Nanobody edits against McjB

The target is the microcin J25-processing protein McjB C-terminal domain-containing protein from Brevibacterium.

Target sequence: MLIQLTVRVASIIQRRDSARLRELLTTIACRARPAAYEETNAIKEQVLTASPECRGNDACLTRSITIALLCRLRGRWPSWCVGVSLTPPFTAHAWVEAEDRVVEDILLVGDYRTFYKVEAGRSSRSAARP

Starting nanobody, numbered sequentially along the chain: EVQLVESGGGLVQPGGSLRLSCAASGRTVSILYMAWFRQAPGQEREFVAGIPIYGPSALYADSVRGRFTNSRDNSKNTLYLQMNSLRAEDTAVYYCAAILYLDAPVFLGAEAYDYWGQGTLVTVSS

Backbone model:
């Protein structure tokens, strides 16, 4: 099914080094508009339902890329974020945000320091007005 | 590919100070995290201090907290370790290491690091 295929693609592309992954996702996002929170959250729930491998704490990279790619297939892109936990064990974490809100993820209740974000390349019309 | 070169090691008396440097070259734009590890003879490499490329916060092993300060000069792609109040147990070869891949398991584990320097010897001797 589409979600399962998208999970496979995400699991392959996540193995790039950080700058190559950032460049790839930036390219994918460049012609997309920002995703809405409700749509992104619904896609997250669909991913968690359809894919057990996306449910674990150690699946954050595959899960967040899958959600973003599924949004992209609908012409949208959430903010794809990378950070580091501030509590032991110190691990990298990836997640998505939409409308400046973290799309619900249990692991983001704690303290994370953002490294970078990959945003939609096209702005919303209302957000772009001076 | 990233190359890491440590410098600044040497002989120092207990209570003294040293400043280590690690210069990064090559594909440095992919570096996510840099850290210092050390290895005493007959022991495994242990985490000393680390710093994410995009943040001011440094992480420290409990054994060095309050004595060592980790910092980074992003304009020079250089990681520094200021070591104060040195003790005999700080004697080791100090290694600089870098993580370039987001799927690395734990920043404190040596196996998470993709690239390593050759090391610089620090000897603390009375």

All structures and binding outcomes here are computed predictions, not laboratory measurements.

1. With I31Y, D103E and F107L, the nanobody underperforms the starting design by far in silico. The original F107, in CDR3, lies against target F90, T91 and A92 and shares a backbone hydrogen bond with F90, while binder I31 and D103 make little or no contact. Losing the aromatic ring is a plausible cause, but the variant cannot be placed reliably and the edits are not separated.

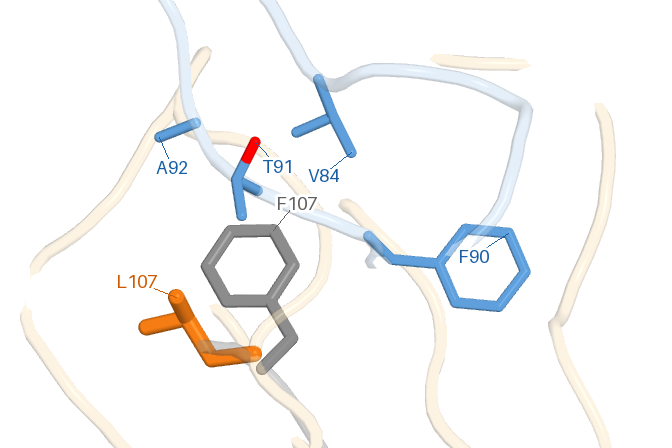
F107L laid onto the earlier pose near target F90, T91 and A92, with the old side chain gray, the new one orange and target residues blue. Only one of the repeated predictions is pictured each time, with dashes for its possible hydrogen bonds; a bond that most other predictions lack is treated as absent in the text.

2. R27H, L100F and Y101F make predicted binding far weaker, so the starting sequence remains the working design. Binder R27 forms a salt bridge with target D17 that a mostly neutral histidine is unlikely to keep. Binder L100 bonds to the backbone of target S18, and Y101 rests on target R15, R16 and D17. Every edit may disturb this patch, and no dependable pose emerges.

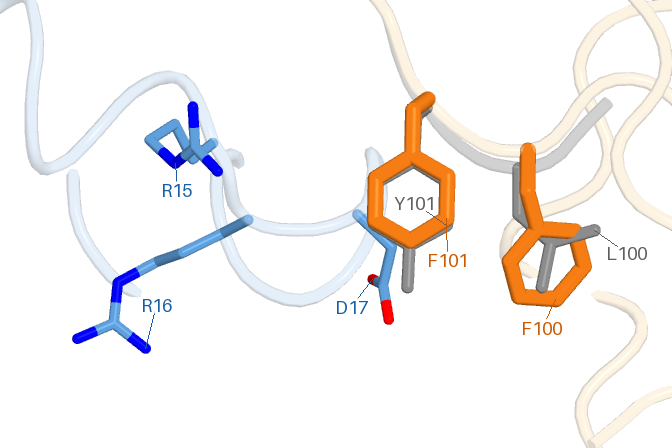
Y101F and L100F beside target R15, R16 and D17.

3. Predicted affinity increases with L100V and D103T, and both CDR3 edits enter the working design. V100 keeps the backbone bond to target S18 and adds packing against D17. Where D103 only grazes target R15 and L61, T103 settles against Q14, and binder V106 gains contact with target P89. Compact, uncharged side chains may seat the loop more closely.

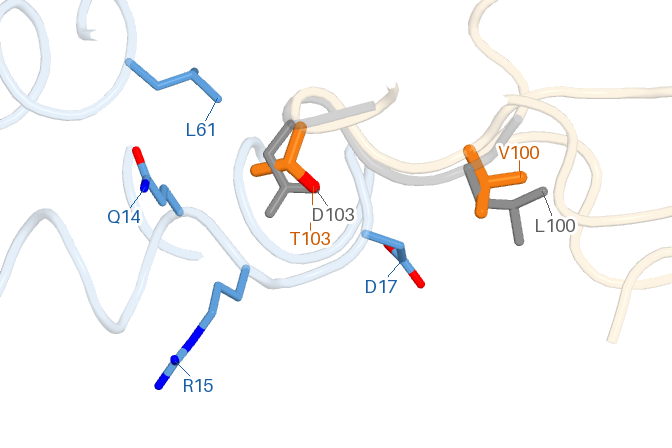
L100V and D103T with target Q14, R15, D17 and L61.

4. The CDR1 variant V29D, L32F, Y33F is superior by the score and becomes the working design. F32 keeps leucine's contacts with target S18 and F115 and also reaches A92, suggesting that a ring fills this largely nonpolar surface better. Position 33 has no steady contact before or after. D29 sits near the like-charged target E23, which does not explain a gain.

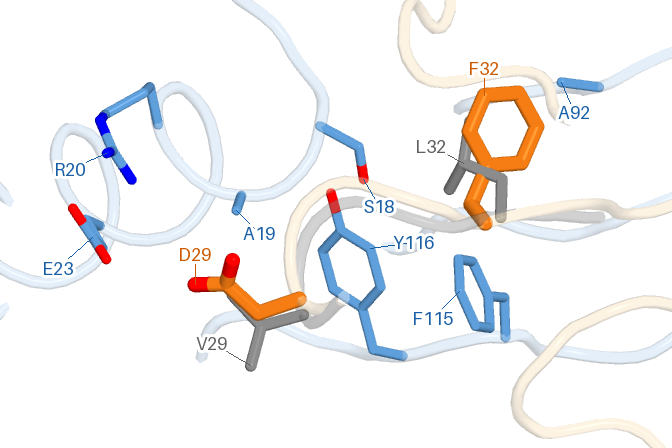
L32F and V29D with target S18, E23, A92 and F115.

5. F32K with P52L causes the modelled interface to deteriorate sharply, leaving no trustworthy pose. Lysine puts a charge where the binder's ring meets target S18, A92 and F115, and burying it would probably be costly. Leucine may also crowd the spot where binder P52, in CDR2, touches target V84.

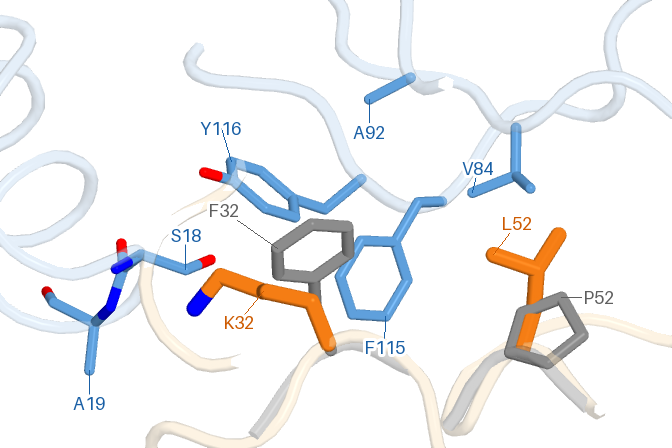
F32K and P52L laid onto the earlier pose near target S18, V84, A92 and F115.

6. The variant carrying Y54S, L102I and V106T underperforms in silico. S54 trades ring packing on target F115 for a hydrogen bond to its backbone, and T106 adds one to the backbone of target P89. I102 keeps target S18 and L61 but loses V82, and binder F107 stops packing against target F90. The new polar bonds apparently do not repay the lost packing.

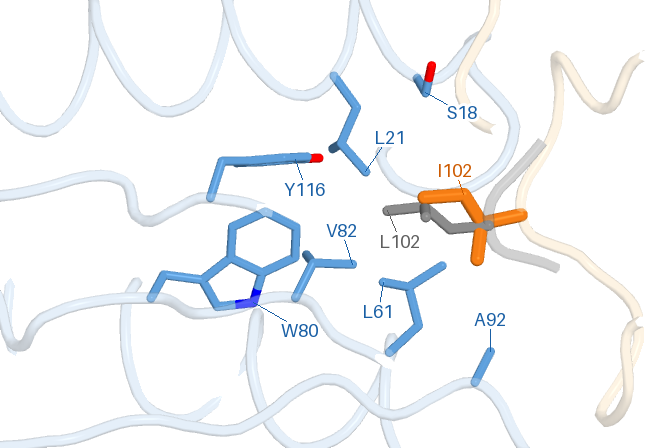
L102I among target S18, L21, L61 and V82.

7. Predicted affinity decreases with D29Y and V106L. Y29 removes the charge near target E23 and leans on A19, while L106 touches target P89 and T91 just as valine does. Neither local change explains the decline. Losses elsewhere may matter: binder F32, P56 and Y101 part from target A92, R113 and R15, respectively.

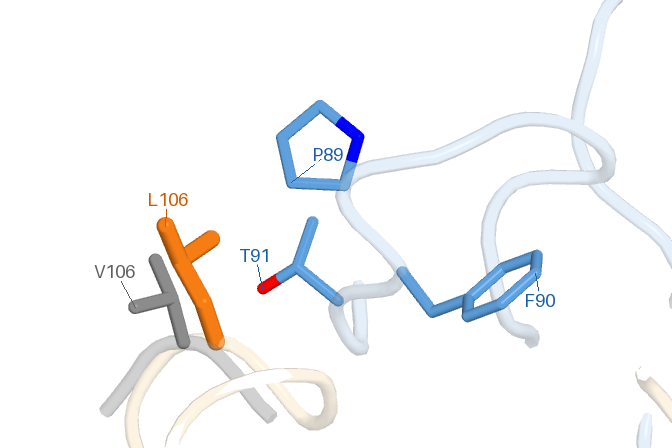
V106L next to target P89, F90 and T91.

8. Combining R27E, L59R and Y101G gives a variant that is far inferior by the score. Its placement is uncertain, but the old contacts suggest reasons. E27 would face target D17 with a like charge instead of a salt bridge, R59 brings a charge to a nonpolar contact with target F90, and G101 removes the ring that covers target R15, R16 and D17.

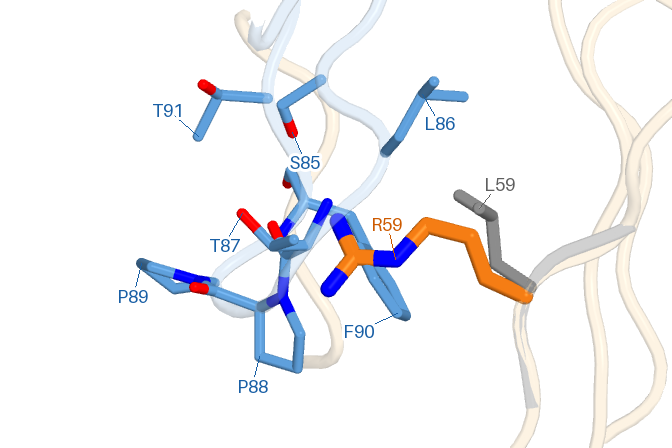
L59R laid onto the earlier pose beside target P88, P89 and F90.

9. Predicted binding is weaker after P52I and T103V. I52 keeps target V84 and adds F115, and V103 meets target Q14 as threonine does, though without a hydroxyl. Binder P105 gains a backbone bond with target A92, while F107 loses target T91. These mostly favorable-looking changes do not account for the result.

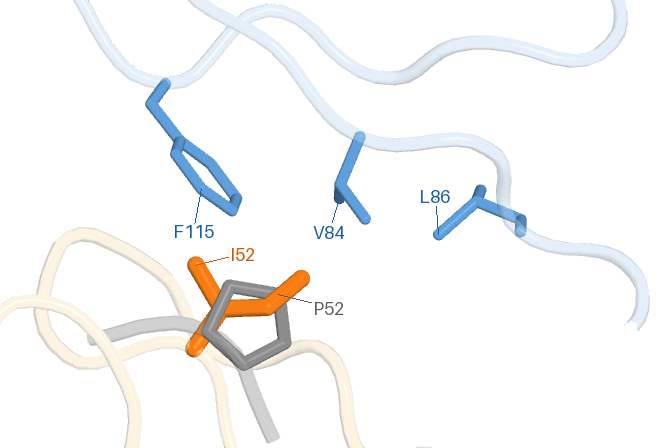
P52I with target V84, L86 and F115.

10. With S30G, L59K and L102S, predicted affinity decreases steeply and no reliable complex is found. In the working design, S30 touches target D17, L59 touches target F90, and L102 nestles against target S18, L61 and V82. Replacing both leucines with polar or charged residues probably strips away important hydrophobic packing.

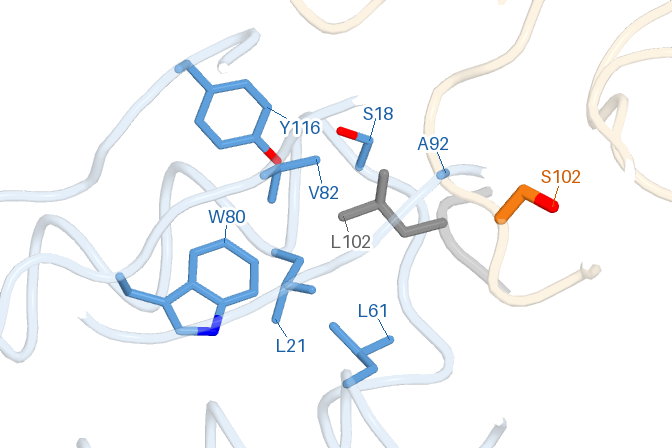
L102S among target S18, L61, W80 and V82.

11. The modelled interface deteriorates with P52F, L59I and T103L. F52 adds target F115 to the V84 contact, I59 stays on target F90, and L103 stays on target Q14. Elsewhere, despite some new hydrogen bonds, binder L102 loses target V82 and binder F107 loses target T91. Extra bulk at 52 and 103 may shift the neighboring packing.

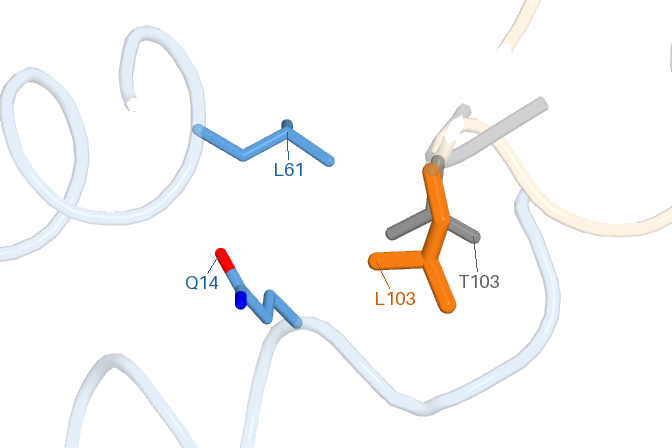
T103L beside target Q14 and L61.

12. F32R together with Y101G underperforms badly in silico and yields no credible pose. The edits remove the binder rings that lie against target S18, A92 and F115 and against target R15, R16 and D17. Variants 5 and 8 fare similarly, which suggests that these aromatic contacts matter, although neither is tested alone.

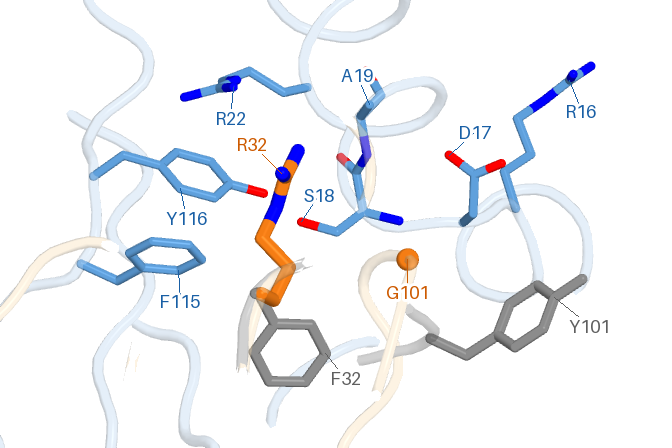
F32R and Y101G laid onto the earlier pose near target R16, D17, S18 and F115.

13. The variant with P52S, P105V and V106I outperforms the working design in silico and replaces it. S52 contacts target F115 instead of V84, and I106 keeps target P89 but leaves T91. Whereas P105 has no steady contact, V105 forms a backbone hydrogen bond with target A92. That bond also appears in variants 9 and 11, so it is unlikely to be the whole explanation. Removing the prolines may let the loops resettle: binder F32 moves from target A92 to V82 and Y116, and binder D29 no longer sits close to target E23.

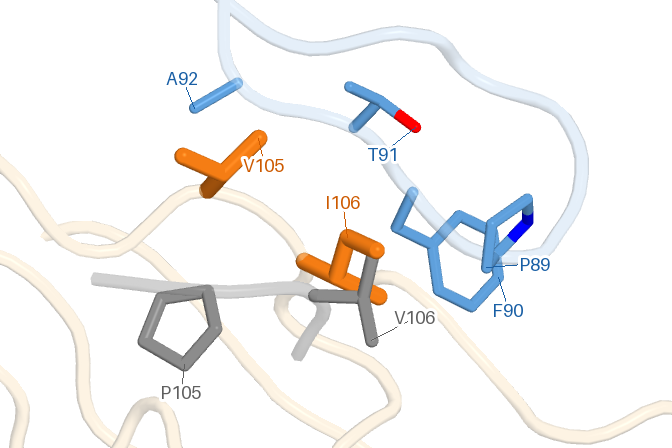
V106I and P105V along target P89, F90, T91 and A92.

14. Y54A, L108N and E111R leave predicted binding weaker. Binder Y54 spans target R22, F115 and Y116, but alanine reaches only Y116. N108 still lies against target P89 and F90, exchanging leucine's backbone bond with P89 for a hydrogen bond to the F90 backbone. Position 111 makes no steady contact in either form, so the lost ring and the more polar residue 108 are the likelier causes.

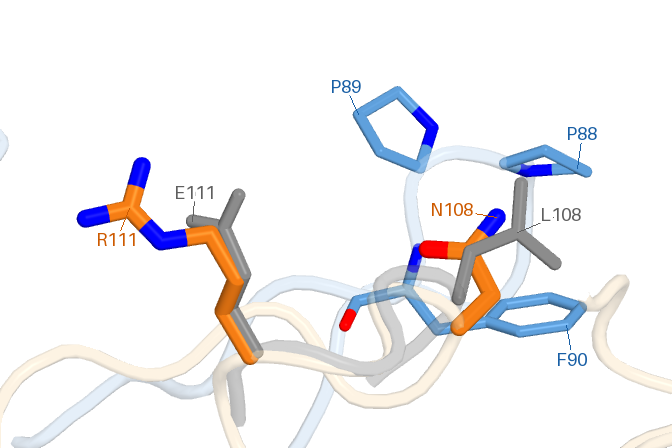
L108N and E111R with target P88, P89 and F90.

15. The modelled interface improves with G55S, L102I and A104N, and these edits are kept. S55 rests against target F115, which glycine only brushes, while N104 hardly reaches target D58. I102 holds target S18, L61 and V82, so the loss of V82 in variant 6 seems to depend on context. Tightening nearby may contribute: binder T103 bonds to the backbone of target Q14, S57 gains a backbone hydrogen bond to target R113, and V105 packs against target A92.

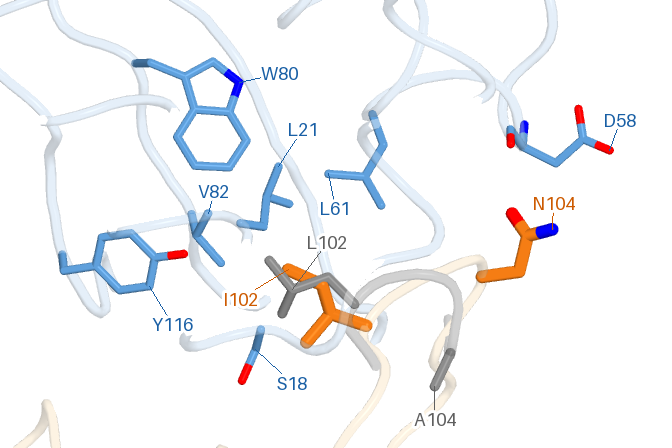
L102I and A104N with target S18, D58, L61 and V82.

Variant 15 is the best design overall, far superior to the start by the score and with a confidently predicted interface. It carries V29D, L32F, Y33F, P52S, G55S, L100V, L102I, D103T, A104N, P105V and V106I.

Final sequence: EVQLVESGGGLVQPGGSLRLSCAASGRTDSIFFMAWFRQAPGQEREFVAGISIYSPSALYADSVRGRFTNSRDNSKNTLYLQMNSLRAEDTAVYYCAAIVYITNVIFLGAEAYDYWGQGTLVTVSS

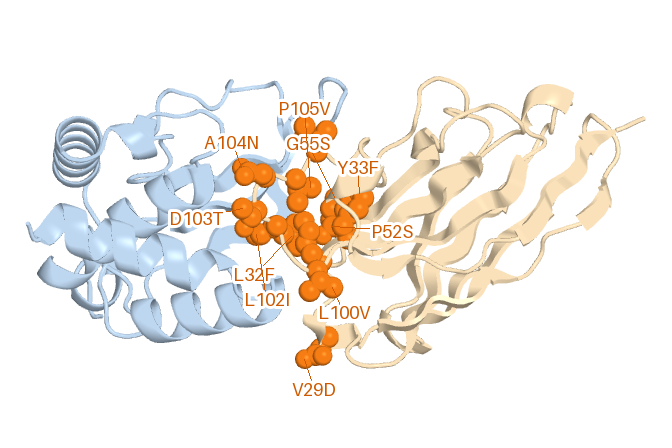
The final complex, with the target pale blue, the binder pale orange and side chains that differ from the start as orange spheres.

The predictions favor a binder that combines nonpolar packing with backbone hydrogen bonds, though grouped edits make each positional preference an inference. Around target F115 and Y116, they favor aromatic rings at binder 32 and 54, with small serines at 52 and 55. Target L61 and V82 suit leucine or isoleucine at binder 102. The target stretch from P89 to A92 suits hydrophobic binder residues L59, V105, I106, F107 and L108, with 105, 107 and 108 also pairing backbone to backbone.

On the more polar target stretch from Q14 to R20, the predictions favor a compact binder V100 bonded to target S18, a ring at 101 over target R16 and D17, and a threonine at 103 bonded to target Q14. Binder D29 ends in a salt bridge with target R20. The predictions argue against positive charges at binder 32 and 59, bulky side chains at 52, polar replacements at 102 and 108, and removing the rings at 54, 101 and 107.